# A minibinder against the flagellar protein FlgN

The target is the flagellar protein FlgN from Yoonia: MNDILVPADPADLIDRIVDLQLRLDAADDPVLQTELRRQHGLLSRLADRIMPPDDVLADLIQQLGDARRDQMTLIKDLQNCDASKEYGIAFVALSQALLATIASAAEARTGINQCYARHVAGSVTGVLRDS

Starting binder: DDDDDDDDDSGISPSAARRVLRVFARKMKRQIKRRSRSKSGSGLDRDEYMEIAYEKLRQRAAESNLKVSKDIVLEVVAEVFAED

A model of the two together, with the target as the first chain:
Amino acid sequence: MNDILVPADPADLIDRIVDLQLRLDAADDPVLQTELRRQHGLLSRLADRIMPPDDVLADLIQQLGDARRDQMTLIKDLQNCDASKEYGIAFVALSQALLATIASAAEARTGINQCYARHVAGSVTGVLRDS
Amino acid sequence: DDDDDDDDDSGISPSAARRVLRVFARKMKRQIKRRSRSKSGSGLDRDEYMEIAYEKLRQRAAESNLKVSKDIVLEVVAEVFAED
Repeated sequence: MNDILVPADPADLIDRIVDLQLRLDAADDPVLQTELRRQHGLLSRLADRIMPPDDVLADLIQQLGDARRDQMTLIKDLQNCDASKEYGIAFVALSQALLATIASAAEARTGINQCYARHVAGSVTGVLRDS
Repeated sequence: DDDDDDDDDSGISPSAARRVLRVFARKMKRQIKRRSRSKSGSGLDRDEYMEIAYEKLRQRAAESNLKVSKDIVLEVVAEVFAED
């Protein structure tokens, strides 16, 4: 067995899909692109099977994606400041924005897991009550 | 009178400033959207919530000591609220 199996919650799955998409968007190497597409496709098909159609869930997934995209660009901006030893107003503002994206991602992940848990609980409860 | 405060805080480009503002504008948009769901009777129209977001974003920029034009703030608000 070459794969390592780990427990994951629904937010972990979505977060990994988002990460793969961001890495794919940034990749220039066709070999890397092919592998990233393969992994993204596998996880996206799994997500399509288990995630309920829910507007709140869709909004939370969008929130997570936006937060991770913003984190990537803000980290690059901060790295540029650090390389130039510029730790003034810009560095503080970028850092504050980065902290906000971290909080936003955490909020989105919590919301995704709660929304999924409510969906699963409703499905099991509905089946038992019908019988 | 020489009101050239200093360089434009030469550590931040207009693009980076827009990225900072975009993060907070998205936060404000989510807060407004969440309020609309829970207060189905309150009914703020588009112009009202965009003005609220604009004012808050201007305040947020000032709190971070970012010198950004009103035009940049308006553009970021318009851009973010068009992402529906």

All structures and outcomes described here are computed predictions, not laboratory measurements.

## The first helix and its flanking loops

The first trial makes Ile12→Met, Arg30→Tyr, Arg35→His and Asn65→Gly in the starting binder, and predicted binding holds level. On the binder's first helix, Tyr30 trades arginine's hydrogen bond to target Ser104 for one to target Asp66. In the loops, Met12 reaches target Leu94 while Gly65 loosens against target Ile89. The start remains the parent, the best design so far and the basis for further edits.

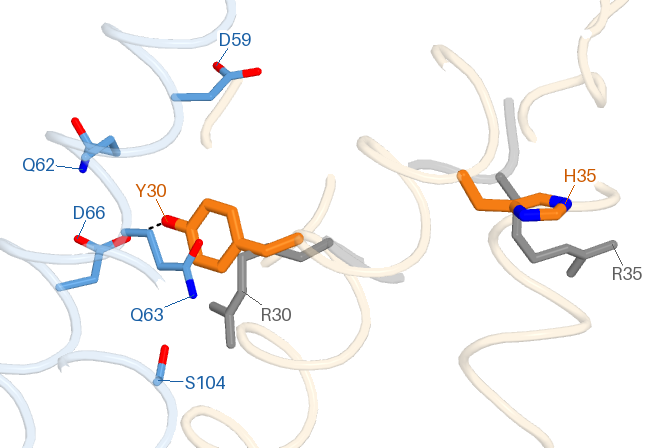
Arg30→Tyr and Arg35→His with target Gln63, Asp66 and Ser104; old side chains are gray, new ones orange and target residues blue. Here and below, any dashes link polar atoms that lie close in one sampled model; only those that persist from model to model count as bonds in the text.

Asp9→Lys, Ile12→Leu, Arg30→Ala and Lys33→Arg are predicted to diminish binding sharply. Leu12 adds packing and Arg33 keeps the salt bridge to target Asp59. The likelier cost is Ala30, too short to bond to target Ser104 or pack well on Gln63.

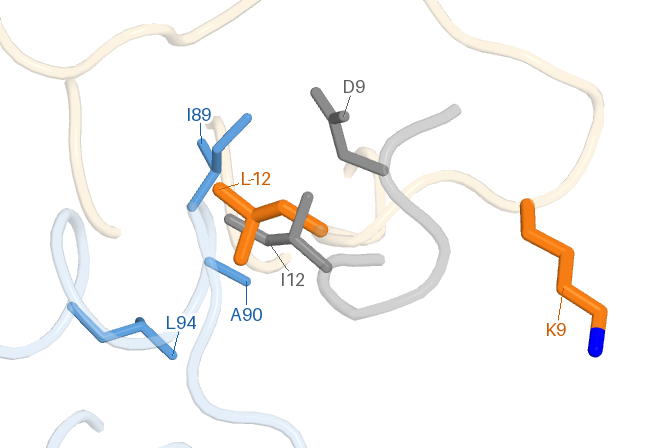
Ile12→Leu and Asp9→Lys with target Ala90 and Leu94.

With Asp9→Ser, Arg30→Tyr, Ile52→Met and Ser64→Ala, predicted binding scarcely moves. Tyr30 lies across target Gln62, Gln63 and Asp66, but Ala64 lacks the hydroxyl that bonded to target Gln96. Gain and loss may cancel.

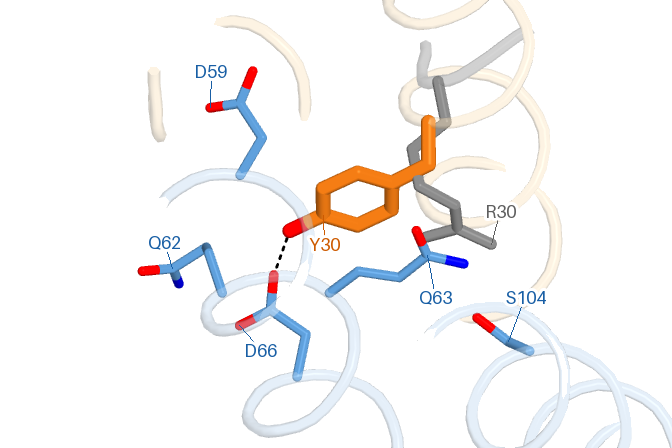
Arg30→Tyr with target Gln62, Gln63 and Asp66.

Val23→Pro, Phe24→Leu, Arg30→Gly and Leu66→His greatly diminish predicted binding, and no reliable complex emerges. Proline and glycine both destabilize helices, so they may undermine the one that carries Val23 and Phe24 against target Ala97.

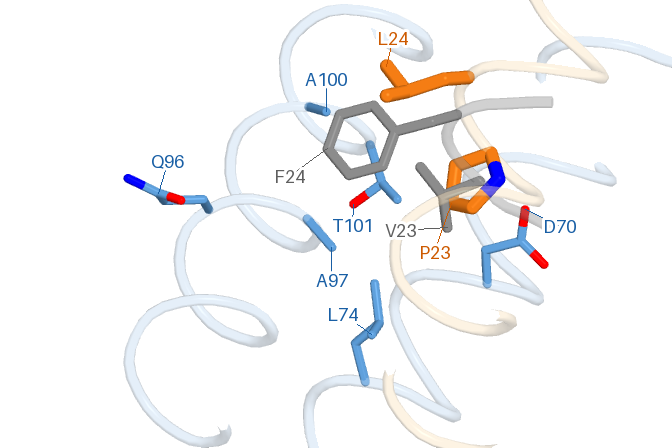
Val23→Pro and Phe24→Leu with target Ala97, Ala100 and Thr101.

Asp9→Ser, Ala16→Leu, Phe24→Trp and Arg30→Tyr are predicted to boost binding, and this variant becomes the parent. Leu16 packs against target Asp77 and Leu94, which alanine only grazed. Tyr30 again bonds to target Asp66, while Trp24 sits more loosely than phenylalanine did. Ser9 and Tyr30 appeared earlier without a gain, so Leu16's added nonpolar contact is a plausible contributor, though it is not isolated.

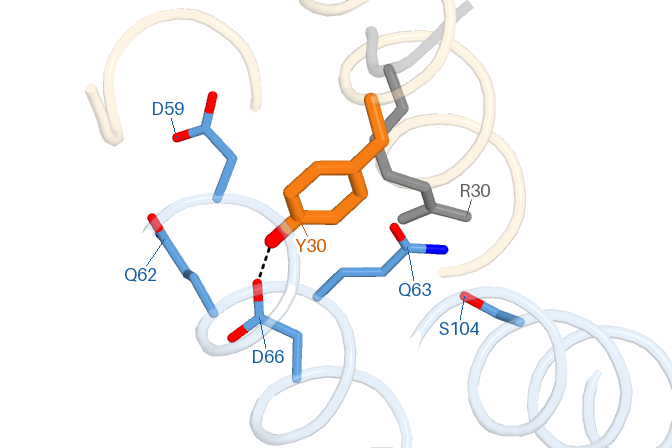
Arg30→Tyr with target Gln63, Asp66 and Ser104.

## The acidic stretch and the alanine-rich patch

A steep fall in predicted binding follows Ile12→Val, Trp24→Met, Arg26→Glu and Arg37→His. The placement of the binder becomes uncertain. Arg26 formed a salt bridge with target Asp70 beside Asp66, and both aspartates would probably repel glutamate.

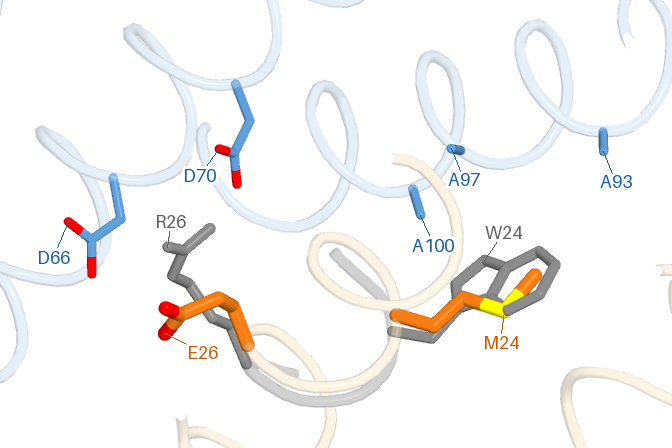
Trp24→Met and Arg26→Glu, laid onto the parent's pose, with target Asp66, Asp70 and Ala97.

Ile12→Leu, Leu16→Gln, Arg37→Leu and Arg60→Tyr leave predicted binding about the same. Gln16 retains contact with target Leu94, and Leu37 keeps target Val56 but gives up the salt bridge to Asp59. Arg26 gains a bridge to target Asp66, perhaps compensating.

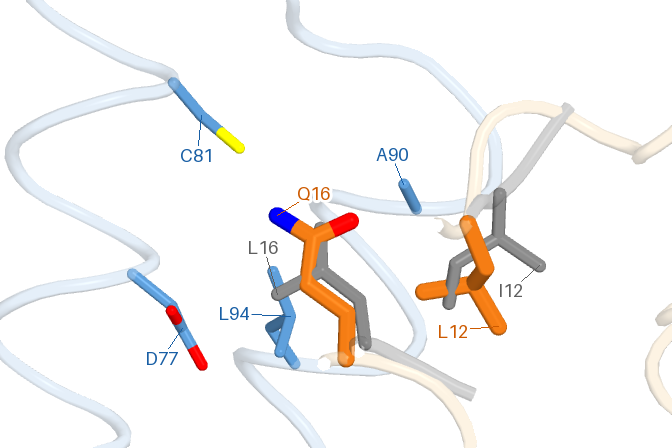
Leu16→Gln and Ile12→Leu with target Asp77, Ala90 and Leu94.

Ser10→Met, Tyr30→His, Arg37→Asn and Leu66→Val also make little predicted difference. His30 hydrogen-bonds to target Asp59 and Asp66, suggesting that another polar ring can serve here. Asn37 leaves the interface, but binder Arg34 takes up a salt bridge to target Asp59.

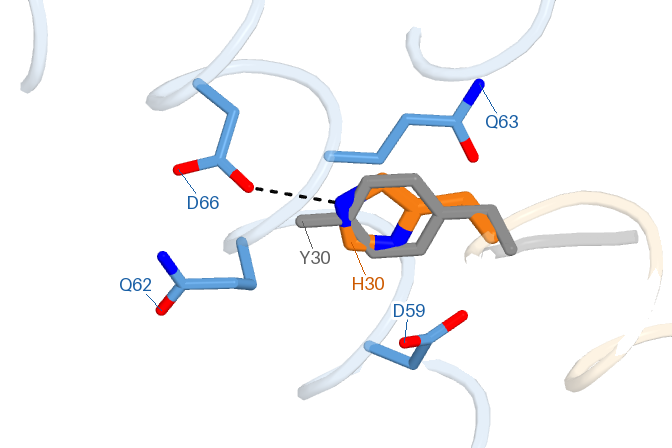
Tyr30→His with target Asp59, Gln63 and Asp66.

Ser10→Trp, Val23→Ile, Tyr30→Arg and Arg34→Val are predicted to diminish binding severely, leaving no dependable pose. Val23 sat among target Asp70, Ala97 and Thr101, where isoleucine may be too large. Valine at 34 also cannot reproduce arginine's bonds to target Gln63 and Glu107.

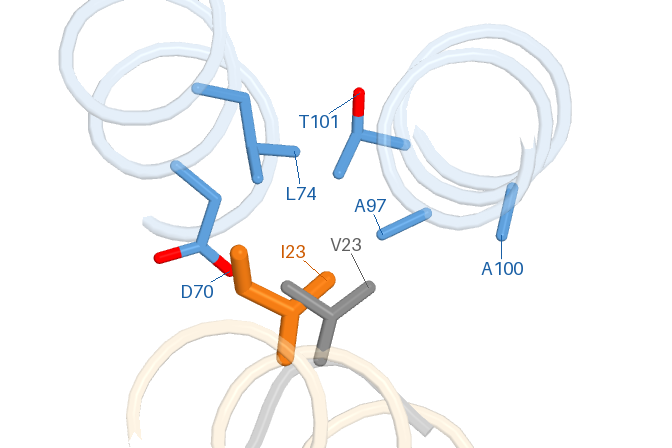
Val23→Ile with target Asp70, Ala97 and Thr101.

For Ile12→Met, Val20→Leu, Arg26→Asp and Lys33→Arg, the predicted loss is large. Asp26 puts a negative charge beside target Asp66 and Asp70. Leu20 loses target Ala97, and binder Val23 loses both Ala97 and Thr101. Repulsion and extra bulk may together disturb the helix's fit.

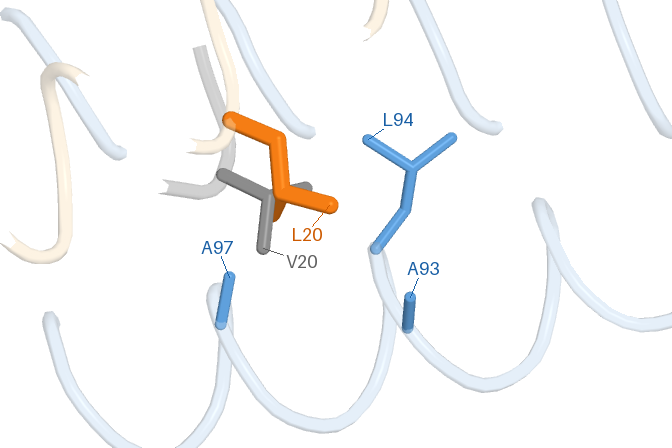
Val20→Leu with target Ala93, Leu94 and Ala97.

## Along the binding helix

Gly11→Tyr, Arg19→His, Arg34→Tyr and Arg37→Lys diminish predicted binding. His19 offers target Asp77 a hydrogen bond in place of a salt bridge, Tyr34 lets go of target Gln63 and Glu107, and Lys37 only brushes target Asp59. Losing several charge pairs at once probably explains the decline.

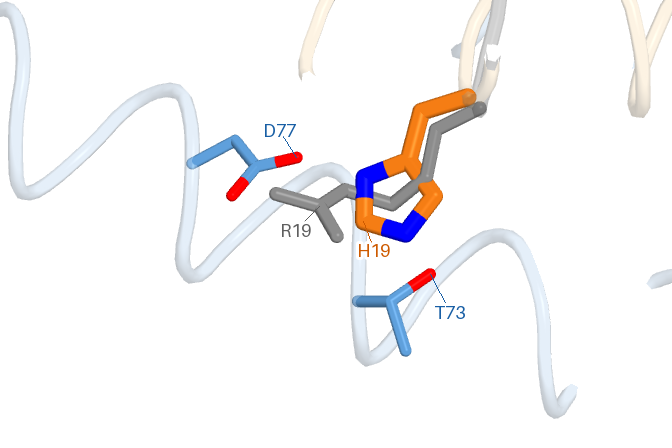
Arg19→His with target Thr73 and Asp77.

Combining Leu16→Val, Val20→Leu, Tyr30→Arg and Arg34→Leu is predicted to diminish binding greatly. Val16 loses target Asp77, Arg30 bonds to target Gln63 instead of Asp66, and Leu34 makes no lasting contact. Once more, with Leu20 present, binder positions 20 and 23 both lose target Ala97, which suggests that valine fits better.

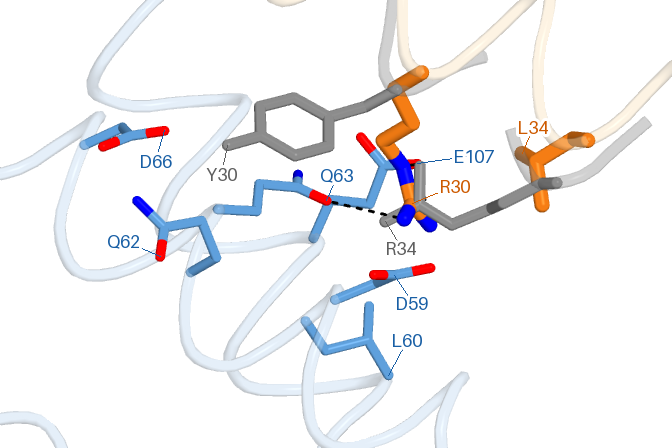
Tyr30→Arg and Arg34→Leu with target Gln63, Asp66 and Glu107.

Leu16→Ile, Lys29→Gln, Tyr30→Phe and Arg37→Met lower predicted binding. Phe30 still rests on target Gln63 but has no hydroxyl for Asp66. Ile16 loses target Asp77, and Met37 cannot pair with target Asp59. These small losses may add up.

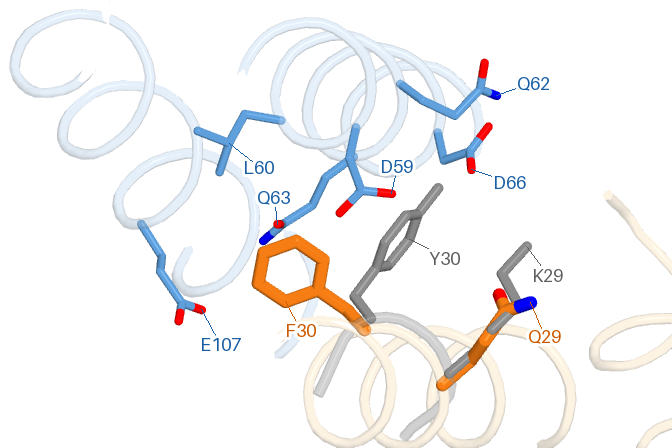
Tyr30→Phe and Lys29→Gln with target Gln62, Gln63 and Asp66.

After Arg26→Tyr, Tyr30→Leu, Arg37→Ile and Asn65→Asp, predicted binding drops steeply. The binder shifts, and none of the new side chains holds the target. Bonds to target Asp59, Asp66 and Asp70 vanish together, suggesting that these acids help keep the helix in register.

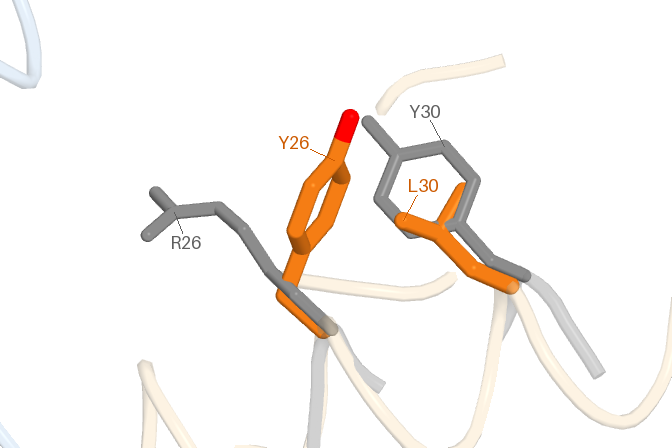
Tyr30→Leu and Arg26→Tyr, with the parent laid onto the new pose and no target residue near enough to draw.

Ser9→Trp, Leu16→Lys, Arg37→Tyr and Arg60→Leu are predicted to diminish binding. Lys16 keeps leucine's contacts but brings a charge beside nonpolar target Leu94. Tyr37 packs on target Val56 and Asp59 without a salt bridge. That bridge was dispensable earlier, so the contacts give no clear cause.

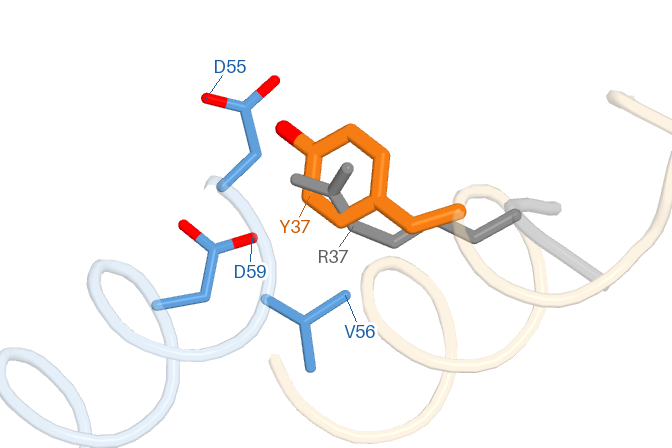
Arg37→Tyr with target Asp55, Val56 and Asp59.

Arg26→His, Lys29→Leu, Tyr30→Phe and Arg34→Gly bring a large predicted loss, with no trustworthy pose. The edits remove the groups that bonded to target Asp70, Asp66, Gln63 and Glu107. Histidine, shorter and mostly neutral, is probably a poor substitute for Arg26.

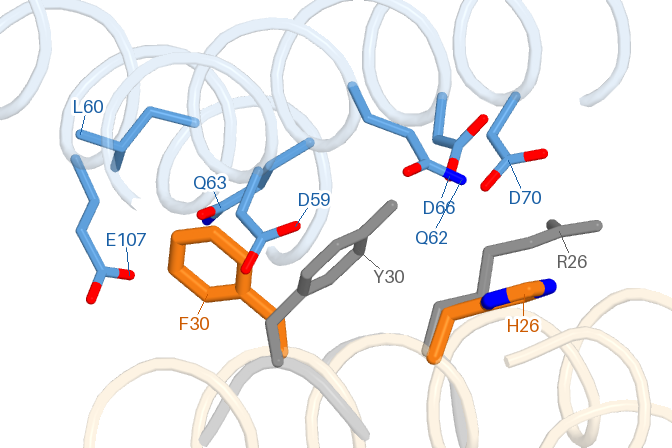
Tyr30→Phe and Arg26→His, laid onto the parent's pose, with target Gln63, Asp66 and Asp70.

Ser10→Ala, Trp24→Leu, Arg37→His and Leu66→Gln strongly diminish predicted binding. His37 still reaches target Val56 and Asp59. However, Leu24 loses even tryptophan's light contact with target Ala93, Ala97 and Ala100, and Gln66 loosens against Ala93. Thinner nonpolar cover of this patch is the likely cost.

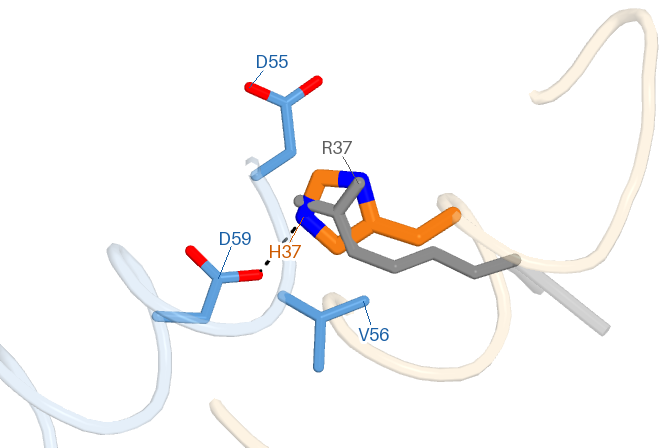
Arg37→His with target Val56 and Asp59.

## The charged flanks

Lys27→Arg, Arg34→Ala, Glu48→Ile and Ile52→Met are predicted to boost binding, and all pass into the new parent. Lys27 had no stable partner, whereas Arg27 packs on target Ala100 and Ser104 and forms a salt bridge with Glu107. It takes over that acid from Arg34, which may be why losing Arg34 is tolerated here, even as Arg37's bridge to target Asp59 lapses. Ile48 and Met52, on the second helix, stay clear of the target, though an indirect contribution is possible.

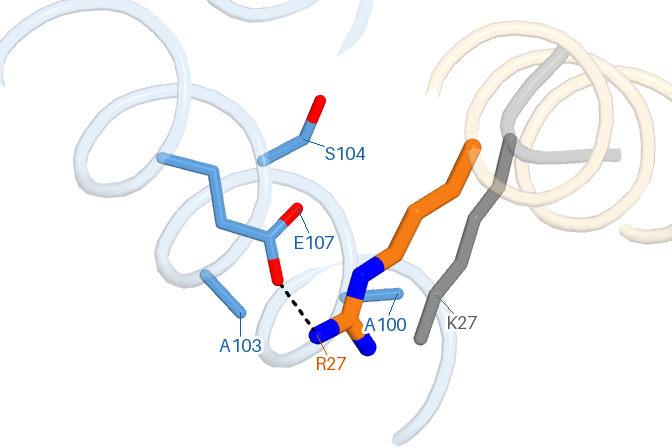
Lys27→Arg with target Ala100, Ser104 and Glu107.

Arg19→Leu, Lys33→Glu, Arg37→Lys and Glu83→Ala diminish predicted binding. Leu19 packs on target Thr73 and Leu74 but forfeits the salt bridge to Asp77, and Glu33 abandons the one to target Asp59. Ala83 removes a like charge near target Asp66, apparently too little to compensate.

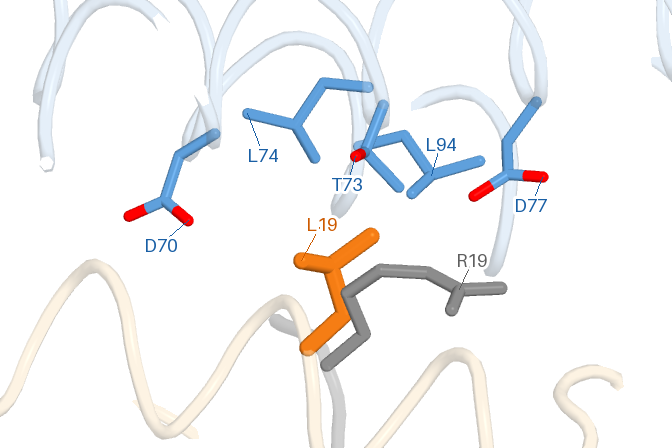
Arg19→Leu with target Thr73, Leu74 and Asp77.

## The interface as a whole

The best design carries Asp9→Ser, Ala16→Leu, Phe24→Trp, Lys27→Arg, Arg30→Tyr, Arg34→Ala, Glu48→Ile and Ile52→Met. Its interface is modelled with confidence, and it is predicted to bind better than the start.

Its sequence: DDDDDDDDSSGISPSLARRVLRVWARRMKYQIKARSRSKSGSGLDRDIYMEMAYEKLRQRAAESNLKVSKDIVLEVVAEVFAED

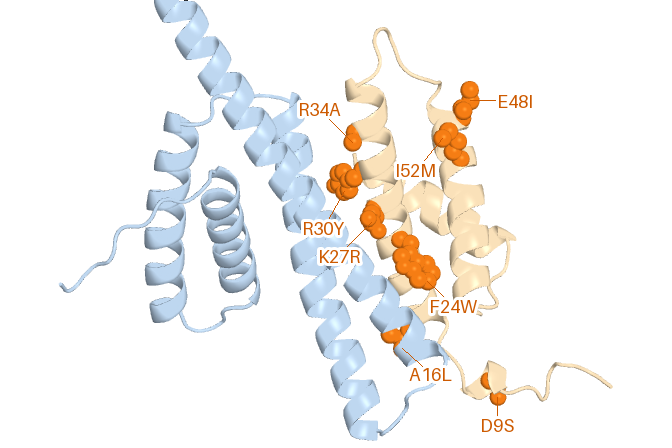
The final complex, with the target pale blue, the binder pale orange and side chains that differ from the start as orange spheres.

The predictions favor a binder helix with a close-fitting nonpolar center and positive charges alongside it. Val20 and Val23 suit the surface around target Leu94, Ala97 and Thr101. Leu16 covers target Leu94, although glutamine is tolerated, and position 24 does best with an aromatic ring near target Ala97.

Binder Arg19, Arg26, Arg27 and Lys33 pair with target Asp77, Asp70, Glu107 and Asp59, respectively. Position 30 favors a side chain that both packs on target Gln63 and hydrogen-bonds, such as tyrosine or histidine. Position 37 is more forgiving.

Because edits came in groups, individual effects remain inferences. The pattern nonetheless argues against acidic residues facing the target's aspartates, replacing Arg19 or Arg26, enlarging the two valines, losing the ring at 24, putting proline or glycine in the binding helix, and leaving target Glu107 unpaired after Arg34 is removed.